Q: What is the target, and where does the binder sit?

A: It is a helix-turn-helix domain-containing protein from Pontibacter, possibly just one domain of it. The binder, a nanobody, sits on a patch formed by the target's N-terminus, parts of its helices and nearby loops. All structures and outcomes here are computed predictions, untested by experiment.

Q: The target's sequence is: MLTPHKTISVPQQLGIKLSYLAEQLDCTNETLLNNIKRDPKHRLYLKAFKIGPKEYRVNWEDAVDFIRRNTVGVEINLQQPEFKKSA

The starting nanobody is: EVQLVESGGGLVQPGGSLRLSCAASGFTFSTYAMAWFRQAPGKEREFVAESLIVDRPYYGASVVGRFTMSRDDSKNTVYLQMNSLRAEDTAVYYCAALRVNSFSGDYDYWGQGTLVTVSS

The predicted pose of the binder on its target:
Amino acid sequence: MLTPHKTISVPQQLGIKLSYLAEQLDCTNETLLNNIKRDPKHRLYLKAFKIGPKEYRVNWEDAVDFIRRNTVGVEINLQQPEFKKSA
Amino acid sequence: EVQLVESGGGLVQPGGSLRLSCAASGFTFSTYAMAWFRQAPGKEREFVAESLIVDRPYYGASVVGRFTMSRDDSKNTVYLQMNSLRAEDTAVYYCAALRVNSFSGDYDYWGQGTLVTVSS
């Protein structure tokens, strides 16, 4: 559970790991998995895409939307991805 | 001791209006999201509305445009203005509270409910 006035870092990438988002939101992976499975009309619904069994990723815009809908007094810091690895 | 007490339910004709109230005590009201749910007989409990802060309520798709939620932190009270009521709005309406910035969806406190019946 986040305290008011906390800043959350969201990298501007298409496939944020669920574990990264859980760490930023100070919650468990299981909590976010439950939110992915909710009815899409629920405010706690987290839009994600599946890349394997039990493996989900979240686009940065969907992460920002989820945070904005569900927090009070929290700031979002949009970051460029820090990874500079050759393909 | 936490208490959530709903009031304002009753019998109303289709197209009519009702205003529900929920008076809260026993916790710091300003640190809680307040919500309305409803449950019709034999159906699962349905999300109706939630206010995380005074000026930003969320609504369920079945009620958006017809219901308006408000909260008055100075009176520890939330309201649900229900307009253009339909038979399918018949349900027991519950007030609920969840500490802000929680993502579990497990509301901490629930009221006893108030019955709304929409019938000709």

How are residues numbered and trials judged?

A: Numbering runs sequentially along each chain, without an antibody scheme. Each trial mutates the best nanobody so far, called the reference, and is compared with it.

Q: In the binder's CDR2, Tyr58 lies against target Arg43. In CDR3, Asn101 touches target Leu2 and Thr71 and hydrogen-bonds with the backbones of Leu2 and Val72. Assume Y58F and N101D are introduced. Is binding predicted to drop?

A: Yes, steeply, and the model finds no reliable pose. Aspartate cannot donate a side-chain hydrogen bond as asparagine does, which may matter, but the two mutations aren't separated here.

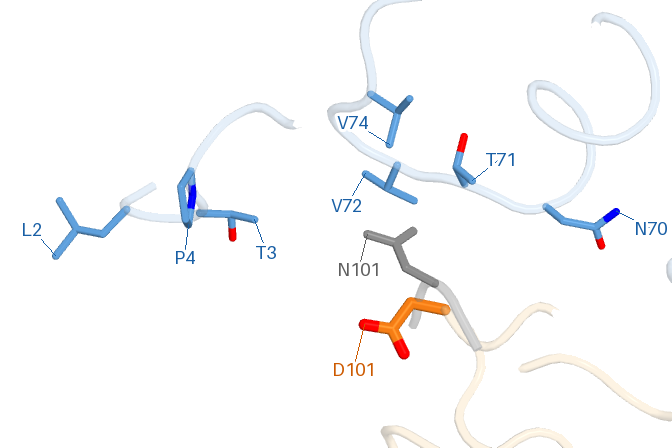
N101D beside target Leu2, Thr71 and Val72, with the old side chain gray, the new one orange and target residues blue. In every panel, a dashed line is a polar contact in that particular model; the text goes by what most predictions agree on, which may be fewer bonds.

Q: Tighter or looser binding after N101E alone, at that same link to target Leu2 and Val72?

A: Far looser, in the prediction, with the placement uncertain. Glutamate is longer, charged and also no donor, so it probably suits the target's backbone poorly.

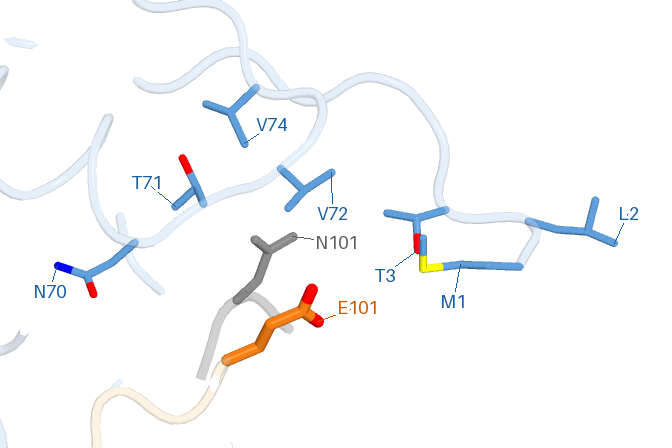
N101E with target Leu2, Thr71 and Val72.

Q: Binder Ala33, in CDR1, has no steady target contact. Does A33I leave binding unchanged?

A: Yes, essentially, as modelled. Isoleucine finds no lasting partner either. Binder Leu52 loses touch with target Asn70, and binder Val100 with target Val72, at no evident cost. The starting design remains the reference.

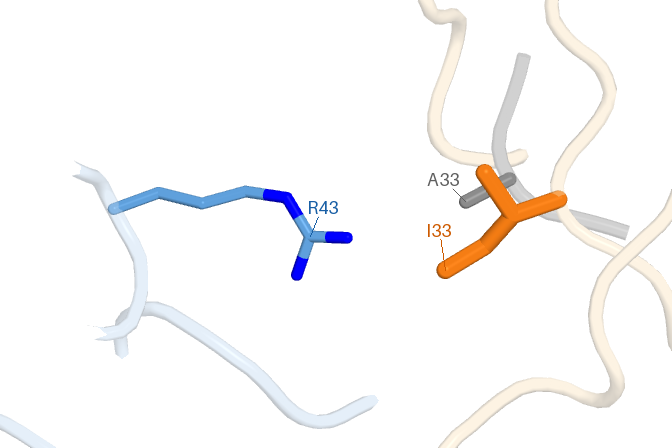
A33I with target Arg43.

Q: Binder Leu52 rests against target Asn70, and binder Ser102 against target Met1. Would L52H with S102Y make the binder better?

A: Probably not; it looks worse, and no pose is convincing. Both positions receive rings that may be awkward to accommodate, though either could be responsible.

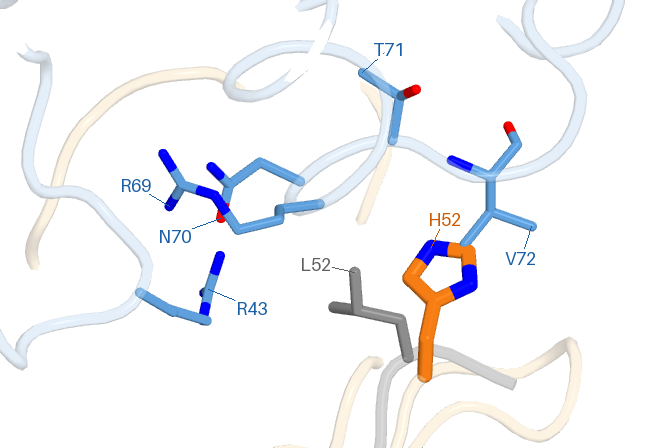
L52H, laid onto the earlier design's pose, near target Arg43, Asn70 and Val72.

Q: Binder Phe103 nestles among target Leu2, Leu25, Phe66, Asn70 and Thr71, its backbone hydrogen-bonded to Asn35. Binder Tyr107 grazes target Arg43. Suppose F103E and Y107F are introduced. Is binding predicted to drop?

A: Yes, sharply, leaving no trustworthy pose. Putting a charge into a largely hydrophobic pocket is the likelier cause, although neither mutation is tested alone.

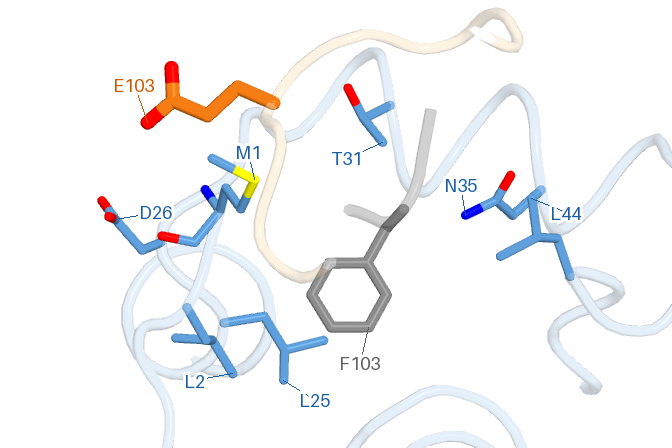
F103E, laid onto the earlier design's pose, with target Leu2, Leu25 and Asn35.

Q: Back to binder Asn101, between target Leu2, Thr71 and Val72. Tighter or looser after N101W?

A: Much looser is the prediction, with no settled arrangement. Tryptophan is uncharged, so charge cannot explain every loss here. The position seems to need asparagine's compact shape and hydrogen bonding.

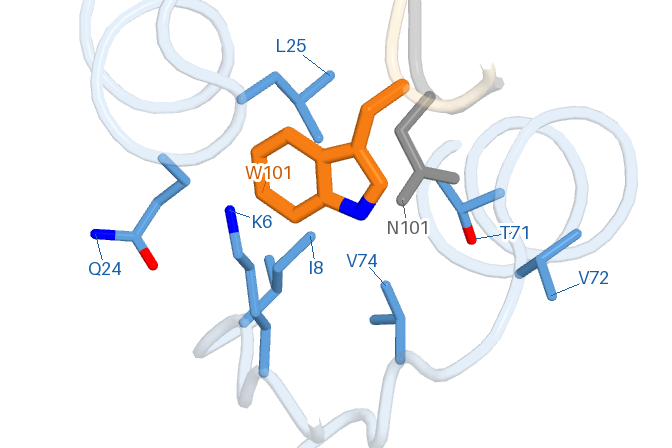
N101W with target Leu25, Thr71 and Val72.

Q: Y58F changes the ring beside target Arg43, and F103W the ring in the pocket of target Leu2, Leu25 and Phe66. Does the pair leave binding unchanged?

A: No, predicted binding falls a long way, and the pose is unresolved. Tryptophan may be too large for the pocket, but this pair cannot establish that.

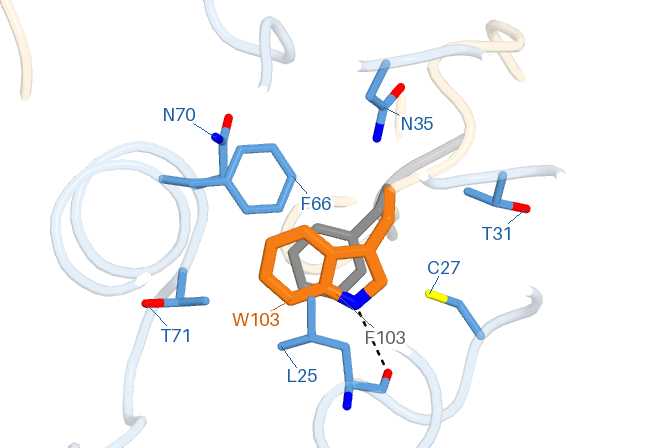
F103W with target Leu25, Asn35 and Phe66.

Q: Binder Tyr58 leans on target Arg43, which Tyr107 just brushes. Would Y58E with Y107E improve the binder?

A: Probably not; it looks unchanged, though the pose shifts. Glu58 has no steady contact, and Glu107 skims target Met1. Target Arg43 trades its salt bridge with binder Glu50 for one with Asp108, and meets binder Leu98. Binder Asn101 gains a backbone hydrogen bond with target Asn70, which binder Leu52 leaves. Gains and losses seem to cancel, and the reference stays.

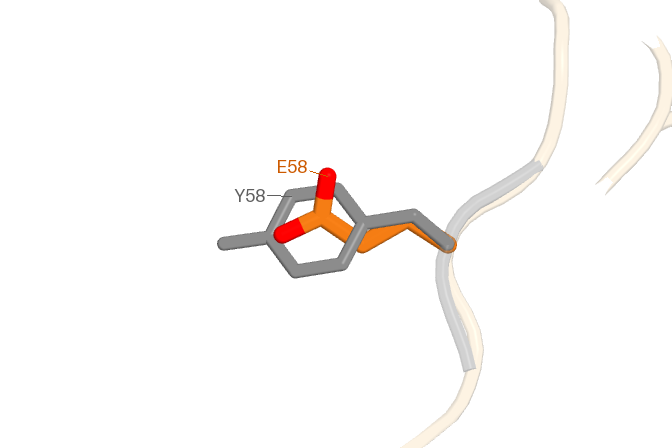
Y58E, with the old binder laid onto the new pose and no target residue close enough to draw.

Q: Binder Ser102 touches target Met1. Assume S102W is introduced. Is binding predicted to drop?

A: Yes, and the model cannot place the nanobody with confidence. As with the earlier tyrosine, a large ring may crowd the target's N-terminus.

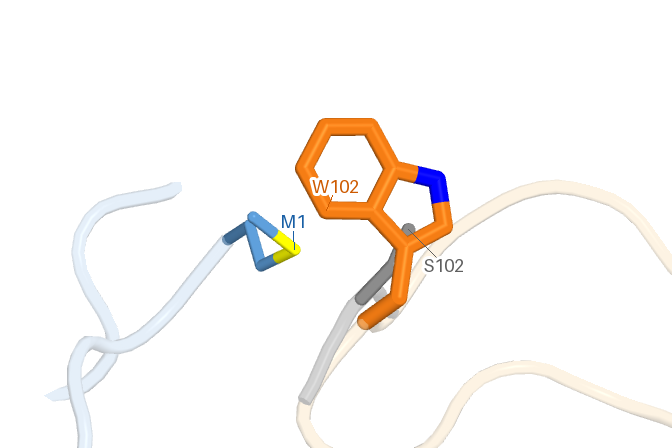
S102W beside target Met1.

Q: Binder Leu52 sits against target Asn70. Tighter or looser after L52K?

A: Looser, as computed, without a dependable pose. Lysine brings positive charge near target Arg43 and Arg69. Both it and the earlier histidine are more polar than leucine, so a nonpolar side chain may fit best.

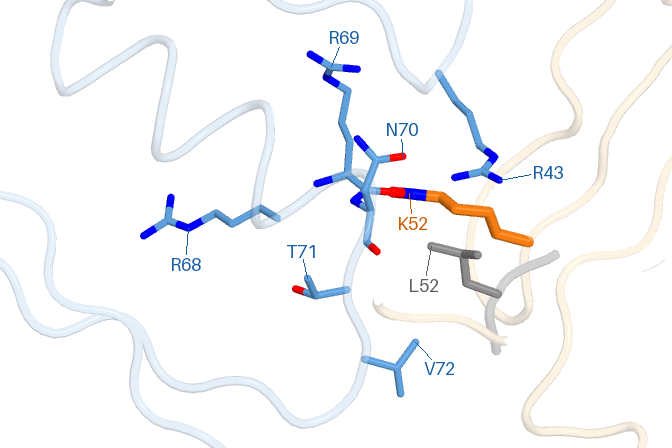
L52K with target Arg43, Arg69 and Asn70.

Q: Binder Pro57, in CDR2, makes no lasting contact with the target. Does P57L leave binding unchanged?

A: No, predicted binding goes up, and this becomes the reference. Leu57 has no steady contact either, but neighboring Tyr58 gains a hydrogen bond to the backbone of target Arg69. Removing proline's constraint may let the loop settle more favorably.

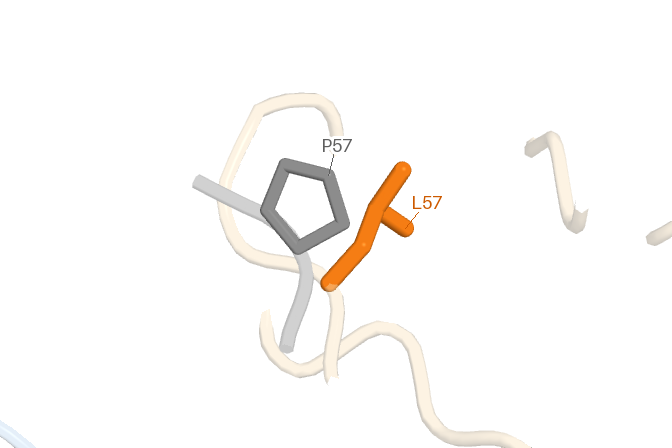
P57L, with no target residue close enough to draw.

Q: Binder Tyr58 now has that bond to target Arg69 as well as its contact with Arg43. Would Y58R make the binder better?

A: Probably not; it looks about the same and isn't kept. Arg58 lacks the hydrogen bond but still lies along target Arg43, despite their like charges. Arginines can stack their flat ends, which might offset the repulsion.

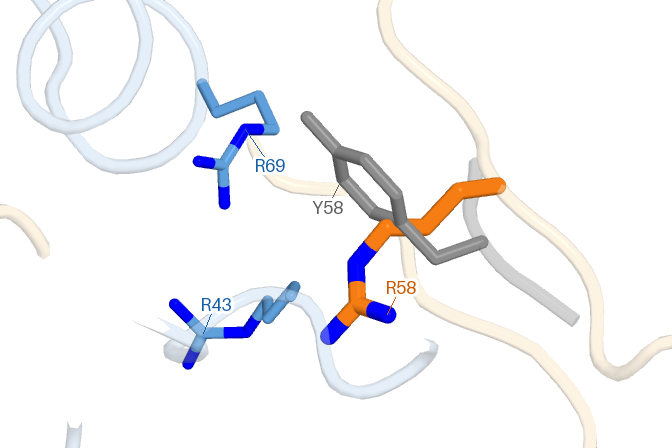
Y58R with target Arg43 and Arg69.

Q: Binder Ile53 touches target Val72, and Tyr58 still meets target Arg43 and Arg69. Suppose I53T and Y58F are introduced. Is binding predicted to drop?

A: No, it's predicted to rise, and both enter the reference. Thr53 keeps the Val72 contact, while binder Leu52 loses its own. Phe58 lies against both arginines, and binder Arg56 now hydrogen-bonds to Arg69's backbone, perhaps replacing the bond tyrosine made. Neither mutation can take sole credit, but the result suggests that the earlier losses involving Y58F came from its partners.

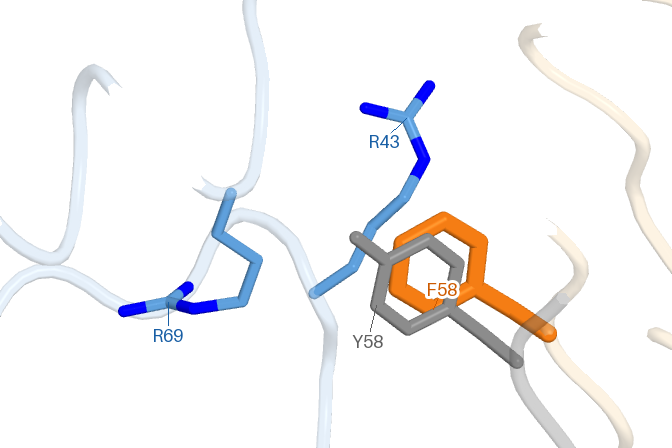
Y58F with target Arg43 and Arg69.

Q: With binder Phe58 against target Arg43 and Arg69, is binding tighter or looser after F58L?

A: Looser, by the prediction. Leucine keeps Arg43 but loses Arg69. It may lack the reach and flat surface that an aromatic ring, or an arginine, offers these side chains.

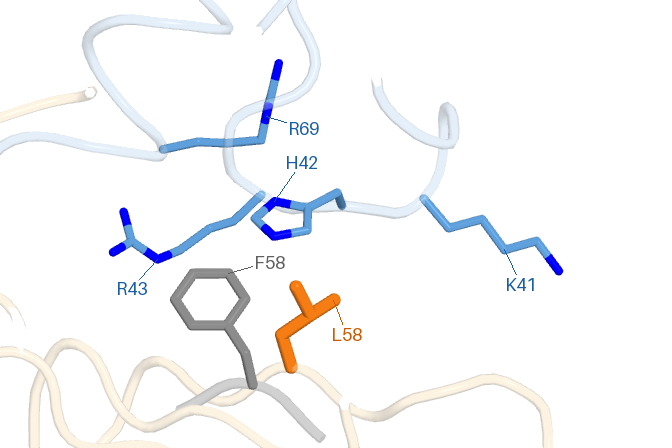
F58L with target Arg43 and Arg69.

Q: F58D replaces that same ring, and N101V replaces the asparagine bonded to the backbones of target Leu2 and Val72. Does the pair leave binding unchanged?

A: No, computed binding drops heavily, and no clear pose emerges. Valine has no side-chain hydrogen bonding, and the loss fits the other Asn101 replacements. Removing the ring may contribute too.

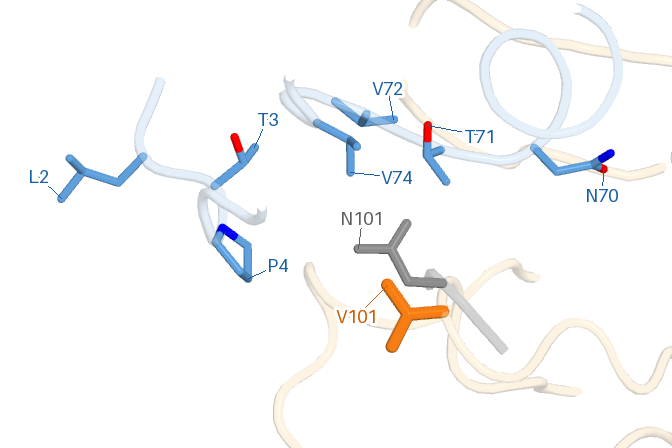
N101V with target Leu2, Thr71 and Val72.

Q: In the current reference, binder Ser102 only grazes target Met1. Would S102V make the binder better?

A: Probably, yes, and it becomes the reference. Valine makes fuller contact with Met1, and binder Leu52 regains target Val72. A small hydrophobic side chain plausibly suits methionine without the bulk of tyrosine or tryptophan.

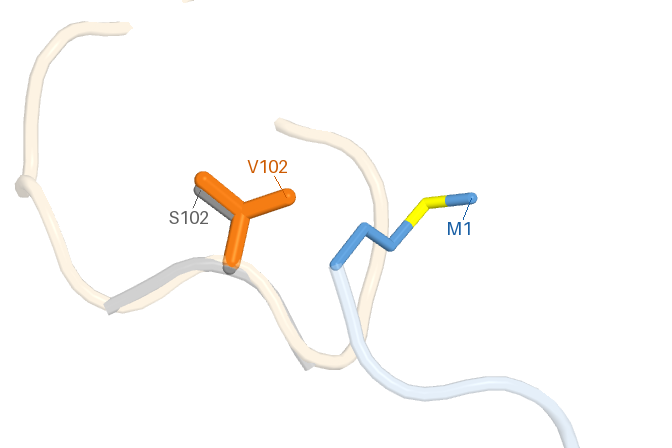
S102V beside target Met1.

Q: Binder Glu50, in CDR2, lies against target Arg43 and forms a salt bridge with it. Assume E50W is introduced. Is binding predicted to drop?

A: Yes, greatly, and the pose becomes uncertain. Tryptophan removes the charge pairing and adds bulk, and either could do the damage.

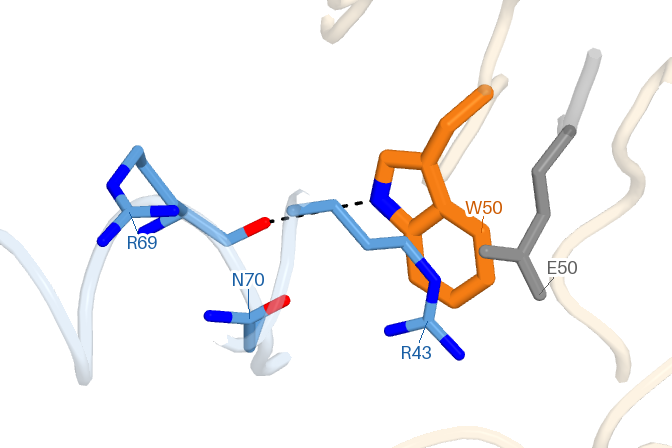
E50W with target Arg43, Arg69 and Asn70.

Q: Binder Val100, in CDR3, touches target Val72. Tighter or looser after V100P?

A: Looser, as modelled. Proline holds no steady target contact. Besides giving up that hydrophobic touch, it may constrain the backbone just before binder Asn101.

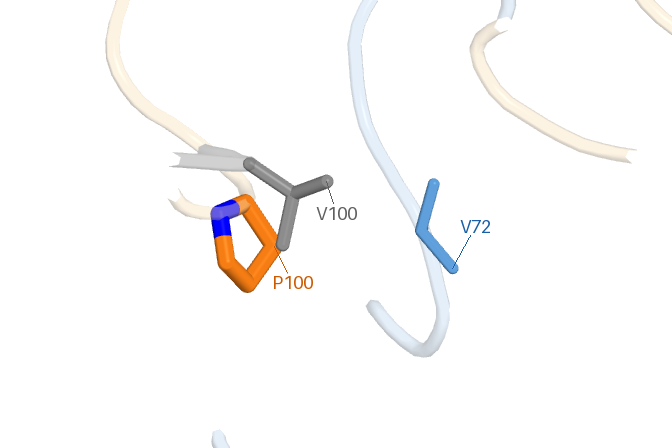
V100P with target Val72.

Q: Binder Leu98, also in CDR3, has only a glancing contact with target Arg43. Does L98N leave binding unchanged?

A: Yes, about level in the prediction, so the reference stands. Asparagine has no steady contact, and binder Leu52 slips off target Val72. Both lost contacts appear marginal.

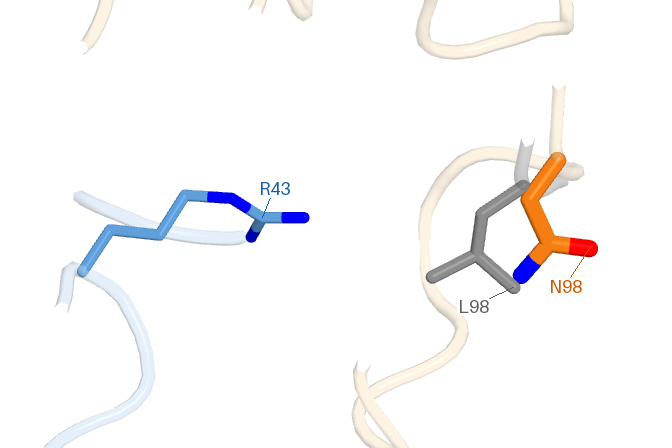
L98N with target Arg43.

Q: Which design is best overall?

A: The one carrying I53T, P57L, Y58F and S102V. It is predicted to be far better than the start, with a confidently modelled interface.

Its sequence is: EVQLVESGGGLVQPGGSLRLSCAASGFTFSTYAMAWFRQAPGKEREFVAESLTVDRLFYGASVVGRFTMSRDDSKNTVYLQMNSLRAEDTAVYYCAALRVNVFSGDYDYWGQGTLVTVSS

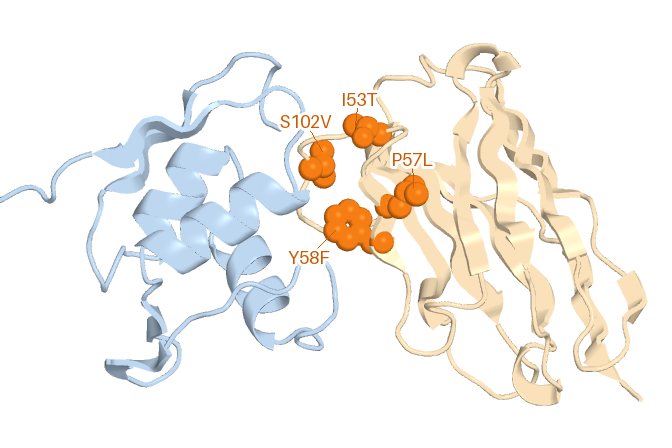
The whole final complex, with the target pale blue, the binder pale orange and the side chains that differ from the start as orange spheres.

Q: What does this target want from a binder?

A: In CDR3, the predictions favor Asn101 for hydrogen bonding to the backbones of target Leu2 and Val72, and Phe103 for the pocket lined by target Leu2, Leu25, Cys27, Leu44 and Phe66. Around them, they favor small hydrophobic side chains: Val100 against target Val72 and Val102 against target Met1.

In CDR2, they favor acidic Glu50 paired with target Arg43, nonpolar Leu52 by target Asn70, and a flat side chain at 58, with phenylalanine spanning target Arg43 and Arg69 alongside binder Thr53. Leucine does better than proline at 57, and binder Arg56 hydrogen-bonds to the backbone of target Arg68, Arg69 and Thr71.

The predictions argue against replacing Asn101, and against bulky rings at 50 or 102, lysine at 52, leucine at 58 and proline at 100. Changing Phe103 also looks risky, though it is only tested alongside other mutations.